# Designing an antibody Fv against an antibiotic biosynthesis monooxygenase

The target is antibiotic biosynthesis monooxygenase from Candidatus Aeolococcus gillhamiae: MAVAFLFEAEGADGSQYDEVMRGIGRAELDSDTPEGIISHIAGPTATGWRVVDVWESEEQAGRFYGSESFQKAASILPAMQQHSWQLHRLETYKAVRATGA

The starting Fv, numbered sequentially along each chain: VH: EVQLQESGPSLVKPSQTLSLTCSVTGDSFTSGAWSWIRKFPGNKLEYMGYISLGGSAYYHPSLKSRISITRDTSKNQHYLQLSSVTTEDTATYYCANKNSEYWGEGTLVTVSA VL: DIVLTQSPATLSVTPGDSVSLSCRASQSVSIFLHWYQQKSHESPRLLIKYLFNRESGIPSRFSGSGSGTDFTLSINSVETEDFGMYFCQQANALLSTFGGGTKLEIK

Predicted complex (target, then binder):
């Protein structure tokens, strides 16, 4: 069952986020995507940074978030608040990518 | 590796304030949130609260009126203060990171008249 | 508060036996369930994080399973070094909680 996660890090910024993405091999769009991820959305908030991930299953999310590579990369971030919920409905629409990868 | 060490008194009188220090070495102190956890006689663990990288503290509701968690980033230390202690606060106190991956050795604090 | 109930309270086994330790949550904790070992006079040691991810250096005889509210730590072929206390922890809420523990002891 698809599951969504919201992460918010007060005081975090885009350069820290970019460093995390480099640390897990995802500096470029769609590069080295974790197995089972459906969607990844990230951006600034008034006081920090926000990420929303959508996964095919909790198991796949747990494998990724508990992985050594992710834990090492994410260690540079301030404390995160986290929230998750099961999806009642998931629709995905195709989007044009800027890089044409 | 991150290493944590608790220090402070082993005996505190009822109604006094318990004050403990956690010293952090290894990875940068500013790379995570730091927490205090205590283990009561009988092996019960209680997550007391944590301080975020930005310096905001979050506390267990049952302790909120008498707990303070603070830090000094220049010394790589964070601190626990628990006021108005009773014999029910007798426990082994641990410092740890927010996700409880790294734990200090623990320090037994006895509250006794 | 999310209550974690561990059972059995004590599990007596012979080295070489395979065992399962139960943790049940009062409500769903999503993927935010971790397992710890604590031996006498030592601090807790993280074994399994995020349901089933073994921490670096943890032997493969340890594995985690479960979902939602029912979780299991399995030890395949218990070794003498495995005796001690085992705790589960939920980190789904802003402030986490721990189970009451299971003591694994030699028969």
């Amino acid at each position: 069952m698809a599951v969504a996660f919201l992460f918010e890090a007060e005081g975090a910024d885009g350069s820290q986020y970019d460093e995390v993405m480099r640390g897990i091999g995802r500096a470029e769009l769609d590069s080295d995507t974790p197995e089972g991820i459906i969607s990844h959305i990230a951006g600034p908030t008034a006081t920090g940074w926000r990420v929303v991930d959508v996964w095919e299953s909790e198991e796949q999310a747990g494998r990724f978030y508990g992985s050594e590579s992710f834990q090492k990369a994410a260690s540079i971030l301030p404390a995160m608040q986290q929230h998750s919920w099961q999806l009642h409905r998931l629709e995905t629409y195709k989007a044009v990518r800027a890089t044409g990868a | 590796e991150v290493q944590l060490q608790e220090s402070g008194p082993s005996l505190v009188k009822p109604s006094q304030t318990l004050s403990l220090t956690c010293s952090v070495t290894g990875d940068s102190f500013t790379s995570g949130a730091w927490s205090w956890i205590r283990k009561f006689p009988g092996n019960k663990l209680e997550y007391m609260g944590y301080i975020s990288l930005g310096g905001s503290a979050y506390y267990h509701p049952s302790l909120k009126s008498r707990i303070s968690i603070t830090r000094d980033t220049s010394k790589n230390q964070h601190y626990l203060q628990l006021s108005s202690v009773t014999t029910e606060d007798t426990a082994t106190y641990y410092c740890a990171n927010k996700n409880s991956e790294y734990w200090g050795e623990g320090t037994l604090v006895t509250v006794s008249a | 508060d999310i209550v974690l109930t561990q059972s059995p309270a004590t599990l007596s086994v012979t080295p070489g036996d395979s065992v399962s330790l139960s943790c049940r949550a009062s409500q769903s904790v999503s993927i935010f369930l971790h397992w710890y070992q604590q031996k006498s006079h030592e601090s807790p040691r993280l074994l399994i994080k995020y349901l089933f991810n073994r921490e670096s250096g943890i032997p493969s005889r340890f594995s985690g399973s479960g979902s939602g509210t029912d979780f299991t730590l399995s030890i395949n072929s218990v070794e003498t070094e495995d005796f001690g206390m085992y705790f589960c922890q939920q980190a789904n809420a802003l402030l986490s909680t721990f189970g009451g523990g299971t003591k694994l002891e030699i028969k």

All structures and binding changes here are computed predictions, not measurements.

## The CDR2 loops and their surroundings

The first design combines heavy-chain S52N with light-chain N53V. Ser52 has no steady contact, while Asn53 hydrogen-bonds to the target's Gly62 backbone and rests against Gly66. Predicted affinity increases, making this the working design. Val53 lies against target Arg63, Asn52 grazes Ala79, and light-chain Lys49 gains a hydrogen bond to the Gly66 backbone. The light chain may sit better on this helix, though either replacement could be responsible.

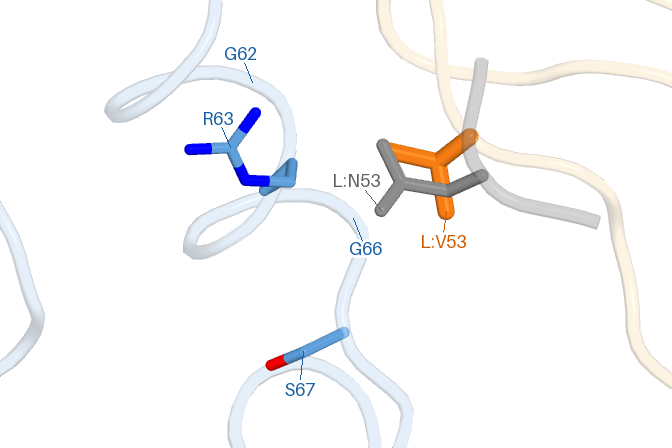
Light-chain N53V beside target Gly62, Arg63 and Gly66, with the old side chain gray, the new one orange and the target blue. Each close-up shows one of several predicted models, with close polar atoms joined by dashes; the description keeps to bonds found in a majority of the models.

Heavy-chain N99G removes a side chain with no steady target contact. Set against the working design, the variant is predicted to be an equivalent binder. Glycine makes no contact either, and is not kept.

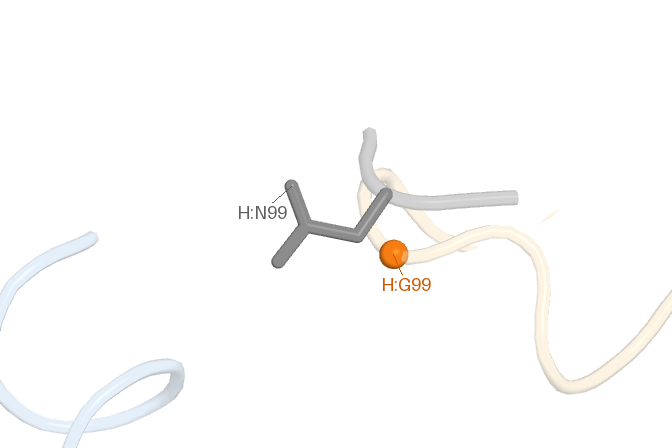
Heavy-chain N99G, with the old binder laid onto the new pose and no target residue close enough to draw.

Next comes heavy-chain S28Y with light-chain I31R. Ser28 makes no lasting contact; Ile31 sits against target Phe5, Glu58 and Ala61. After these replacements, the modelled hold is far looser, with no reliable pose. A long, charged arginine probably suits Ile31's partly nonpolar niche poorly, although Tyr28 may contribute.

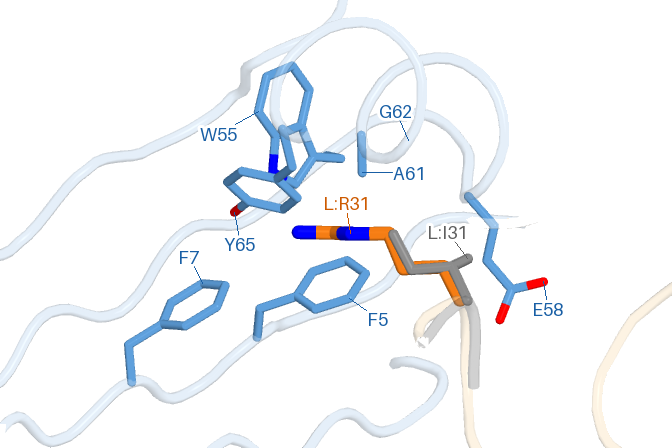
Light-chain I31R laid onto the earlier pose, near target Phe5, Glu58, Ala61 and Tyr65.

Heavy-chain L53A+S56Y comes with light-chain A91S. Neither Leu53 nor Ser56 now contacts the target steadily, and Ala91 hydrogen-bonds through its backbone to target Gln82. The combination pushes predicted binding upward and becomes the working design.

The pose shifts. Ala53 nestles against target Ser75 and Ile76, making a backbone-to-backbone hydrogen bond with Ser75. Heavy-chain Asn52 bonds to the target's Leu77 backbone, and heavy-chain Tyr58 and Asn99 reach target Pro78 and Gln71, respectively. Ser91 keeps the Gln82 bond, while Tyr56 finds no partner. Plausibly the smaller alanine lets CDR-H2 approach, but its effect is not isolated.

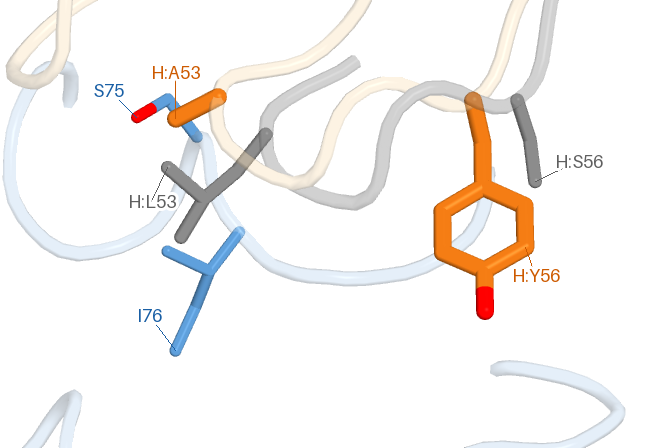
Heavy-chain L53A+S56Y near target Ser75 and Ile76, with the old binder laid onto the new pose.

## The light chain on the target's strands and helix

Light-chain N92L changes a residue whose backbone hydrogen-bonds to target Gln82. The binder bearing it is predicted to engage about as tightly as the working design, which stands. Leucine keeps the bond, which needs no particular side chain, and leans on Gln82 without evident benefit.

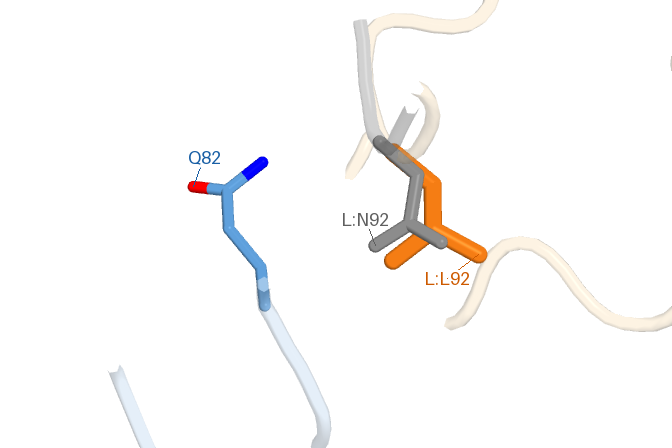
Light-chain N92L beside target Gln82.

Heavy-chain G32Y is tried with light-chain F32E+S91D. Gly32 brushes target Ser75, Phe32 covers Phe5, Phe7 and Gln82, and Ser91's backbone bonds to Gln82. Predicted affinity decreases sharply, and no pose is trustworthy. Placing carboxylates beside an aromatic patch is probably costly, and tyrosine may crowd Ser75.

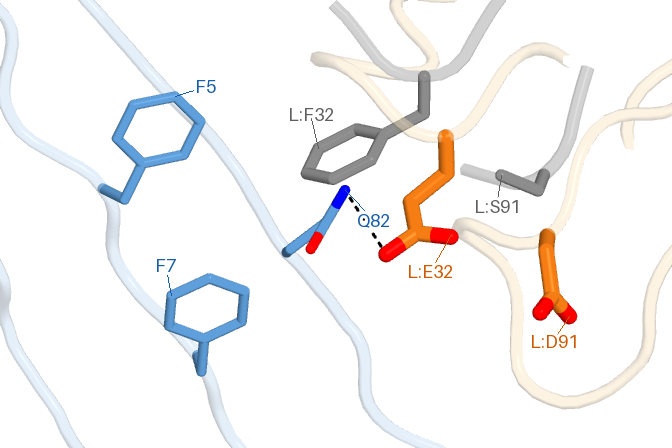
Light-chain F32E+S91D near target Phe5, Phe7 and Gln82.

Light-chain F32S+K49T+N92T alters the same phenylalanine, along with Lys49, which bonds to the target's Gly66 backbone, and Asn92, which bonds to Gln82. This variant is predicted to be a much weaker binder, without a dependable pose. Both designs lacking Phe32 fare badly, suggesting that its ring matters, although each carries other changes.

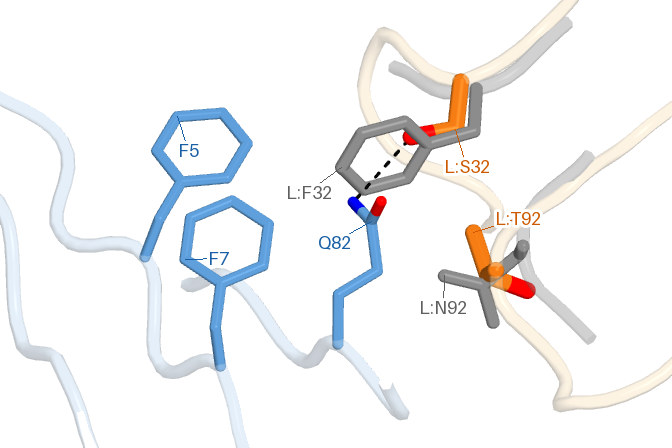
Light-chain F32S+N92T near target Phe5, Phe7 and Gln82.

In light-chain I31L+Y50N, the outgoing Ile31 touches target Phe5, Glu58 and Ala61, while Tyr50 lies across Gly62, Tyr65 and Gly66 and hydrogen-bonds to Gln71. With this pair, the computed hold is looser. Leu31 keeps the isoleucine's contacts and adds Gly62, but Asn50 reaches only Gly62, bonding to its backbone. Tyrosine's loss is the likelier cause: glycines leave a flat helix surface that a ring covers well.

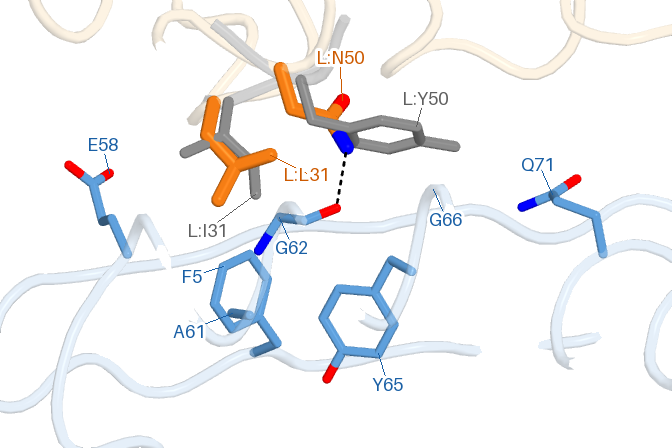
Light-chain I31L+Y50N among target Phe5, Glu58, Gly62, Tyr65, Gly66 and Gln71.

## Around the target's Ala79 loop

Light-chain L94W replaces a leucine resting on target Ala79. This pushes predicted binding upward and is carried forward. Trp94 rests on the same alanine, and its broad ring presumably buries more of the loop. Elsewhere, light-chain Lys49 settles against target Gly66, and heavy-chain Asn99 stops leaning on Gln71.

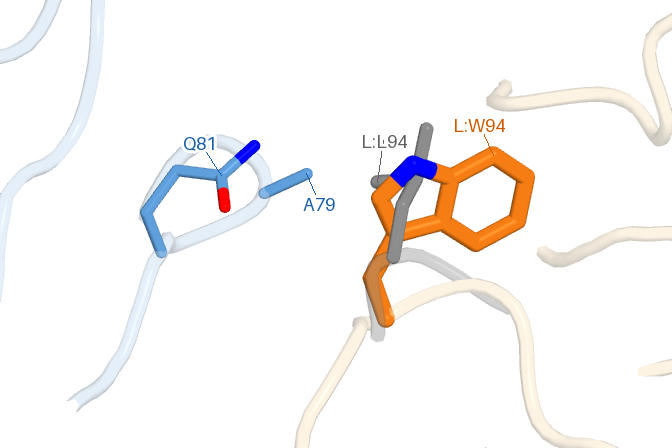
Light-chain L94W beside target Ala79 and Gln81.

Heavy-chain Y50K changes a tyrosine that only skims target Pro78 and Ala79. The lysine variant is expected to engage far less tightly, and its pose is uncertain. Such faint contacts hardly explain this; the ring may support neighbouring binder loops, or a charge may be unwelcome beside these nonpolar residues.

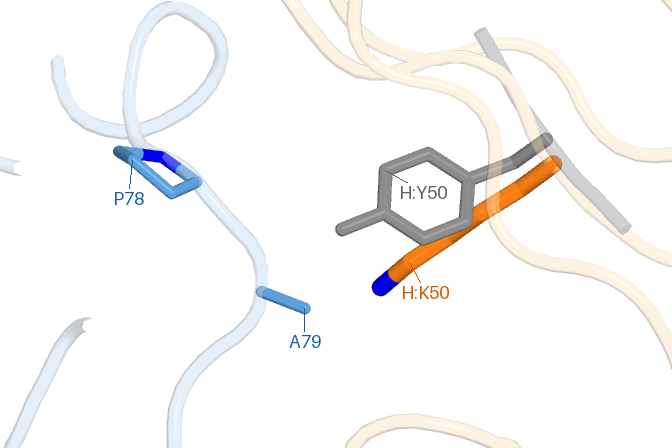
Heavy-chain Y50K laid onto the earlier pose, near target Pro78 and Ala79.

## CDR-H3 and the rim

Heavy-chain S100L replaces a serine with no steady contact. Predicted affinity is maintained, and the working design stays. Leucine also finds no partner, so its nonpolar surface apparently goes unused.

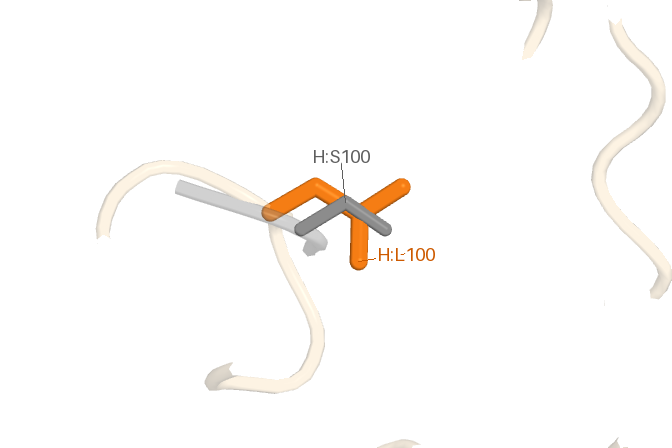
Heavy-chain S100L, with no target residue close enough to draw.

Heavy-chain N99G returns, paired with light-chain L51K. Asn99 now hydrogen-bonds to target Gln71, while Leu51 has no regular partner. The variant is predicted to be a stronger binder and becomes the working design. Lys51 forms a salt bridge with target Glu58, and Gly99 merely grazes Gln71. The charge pair is the likely source, since N99G alone was neutral, albeit in an earlier background.

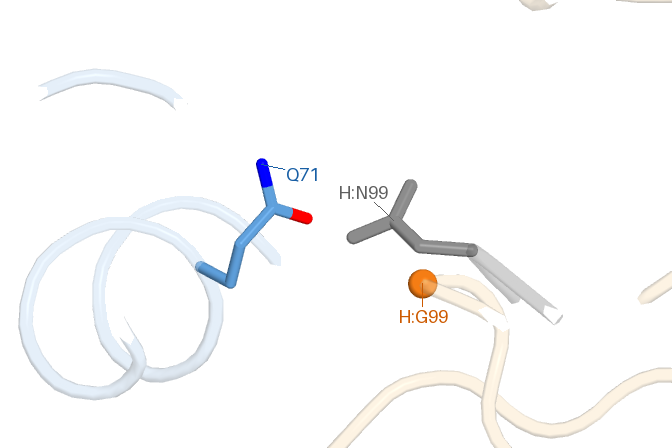
Heavy-chain N99G near target Gln71.

Heavy-chain A57T accompanies light-chain S30G. Ala57 has no steady contact; Ser30 hydrogen-bonds to target Ser84. After these replacements, the binder is predicted to hold on more loosely. Thr57 gains no contact and Gly30 scarcely reaches Ser84, so the missing hydroxyl is the simplest explanation.

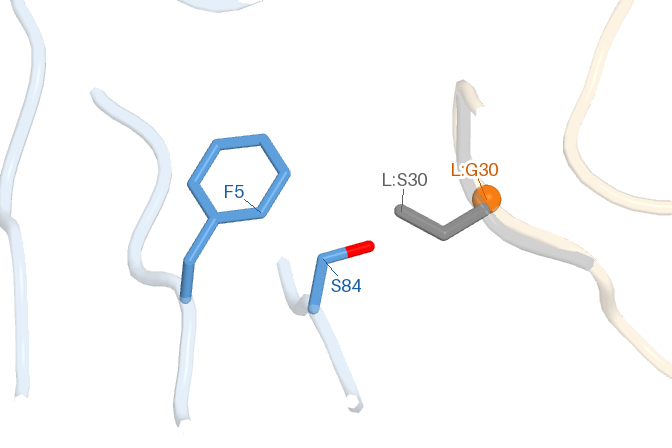
Light-chain S30G near target Phe5 and Ser84.

## CDR-H1 and the target's helices

Heavy-chain A33I joins light-chain F52S+N92L. Ala33 lightly touches target Ser75, Phe52 lies on Glu58 and Glu59, and Asn92's backbone bonds to Gln82. Together they push predicted binding far downward, leaving no credible pose. N92L was tolerated before, so suspicion falls on the other replacements.

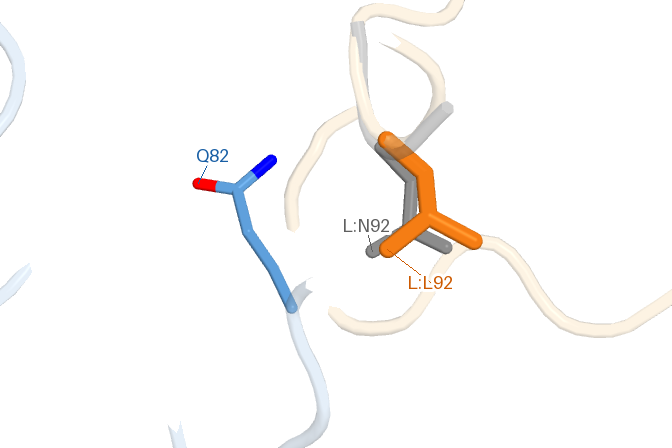
Light-chain N92L beside target Gln82.

Heavy-chain A33I+S100L changes that alanine beside target Ser75 again, along with the contact-free Ser100. The modelled binder engages far less tightly. Ile33 presses on Ser75, while heavy-chain Asn52 and Ala53 lose their hydrogen bonds to the target's Leu77 and Ser75 backbones. With S100L previously neutral, the branched isoleucine probably wedges CDR-H2 away.

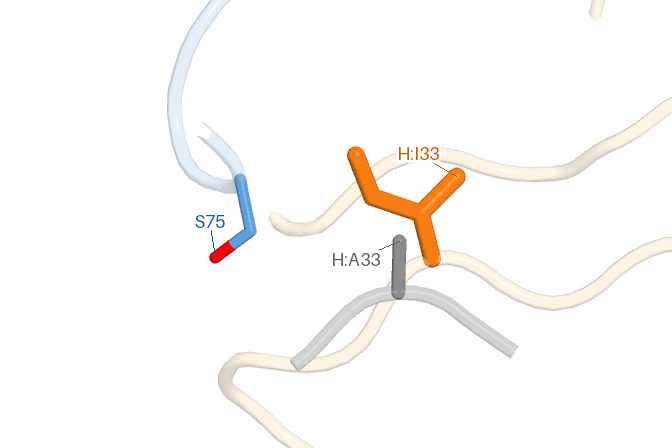
Heavy-chain A33I beside target Ser75.

Light-chain F52S+N92L revisits the ring on target Glu58 and Glu59 and the residue bonded to Gln82. Predicted affinity is maintained, and the pair is not adopted. Ser52 loses contact, while Leu92 keeps the backbone bond and leans on Gln82. Phe52 thus looks dispensable here, and the earlier collapse traces to adding heavy-chain A33I.

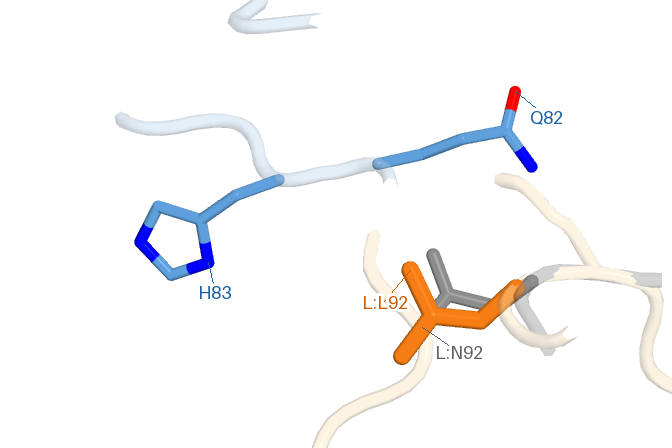
Light-chain N92L near target Gln82 and His83.

Heavy-chain G54S is combined with light-chain Y50D. Gly54 brushes target Ile76; Tyr50 spans Gly62, Tyr65, Gly66 and Gln71. The variant is predicted to be a far weaker binder. Neither new residue holds a contact. Aspartate probably cannot replace the ring on this acidic helix, though serine may also disturb CDR-H2.

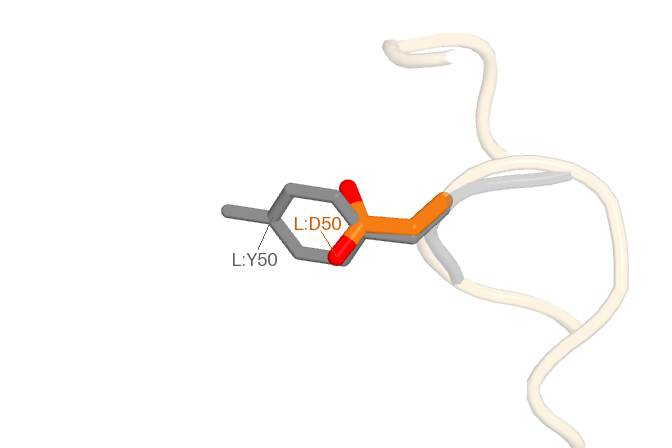
Light-chain Y50D, with the old binder laid onto the new pose and no target residue close enough to draw.

Light-chain Y50N+F52D removes both that tyrosine and the phenylalanine on target Glu58 and Glu59. The predicted hold is far looser, with no convincing pose. Since serine was tolerated at position 52, repulsion between aspartate and the glutamates plausibly compounds the loss of Tyr50.

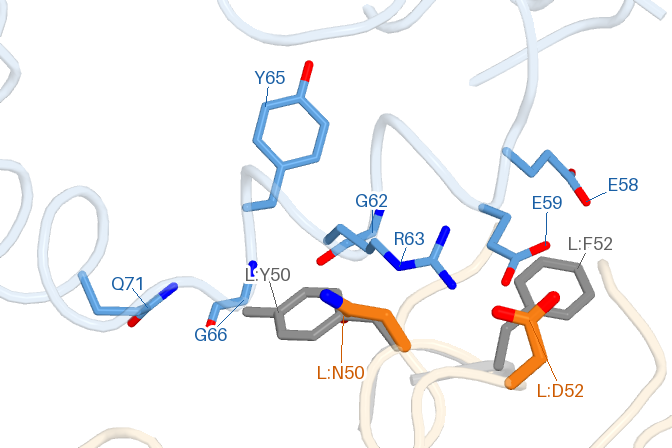
Light-chain Y50N+F52D laid onto the earlier pose, near target Glu58, Glu59, Gly62, Tyr65 and Gln71.

## What the target wants

The best design carries heavy-chain S52N+L53A+S56Y+N99G and light-chain L51K+N53V+A91S+L94W. It has a confidently modelled interface and is predicted to bind far better than the start: VH: EVQLQESGPSLVKPSQTLSLTCSVTGDSFTSGAWSWIRKFPGNKLEYMGYINAGGYAYYHPSLKSRISITRDTSKNQHYLQLSSVTTEDTATYYCANKGSEYWGEGTLVTVSA VL: DIVLTQSPATLSVTPGDSVSLSCRASQSVSIFLHWYQQKSHESPRLLIKYKFVRESGIPSRFSGSGSGTDFTLSINSVETEDFGMYFCQQSNAWLSTFGGGTKLEIK

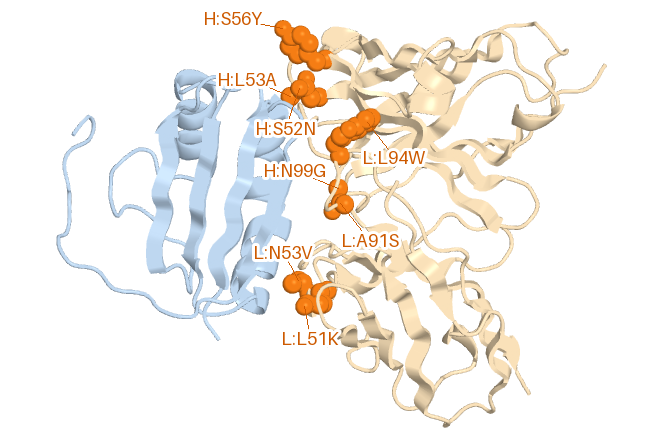
The final complex, with the target pale blue, the binder pale orange and side chains that differ from the start as orange spheres.

On the light chain, the predictions favor aromatic rings: Phe32 on target Phe5 and Phe7, Tyr50 across the helix at Gly62 and Gly66, and Trp94 on Ala79. Around these, they favor an aliphatic residue at 31, Ser30's hydroxyl for target Ser84, and Lys51's positive charge opposite Glu58. Light-chain positions 91 and 92 bond to target Gln82 through their backbones, leaving some freedom of side chain.

On the heavy chain, they favor small residues at 33 and 53, allowing Asn52 and Ala53 to reach the target backbone at Leu77 and Ser75, with Tyr50 retained and Tyr58 on Pro78 and Ala79. They weigh against bulk at heavy-chain 33, lysine at heavy-chain 50, and light-chain carboxylates facing the target's aromatic patch or acidic helix.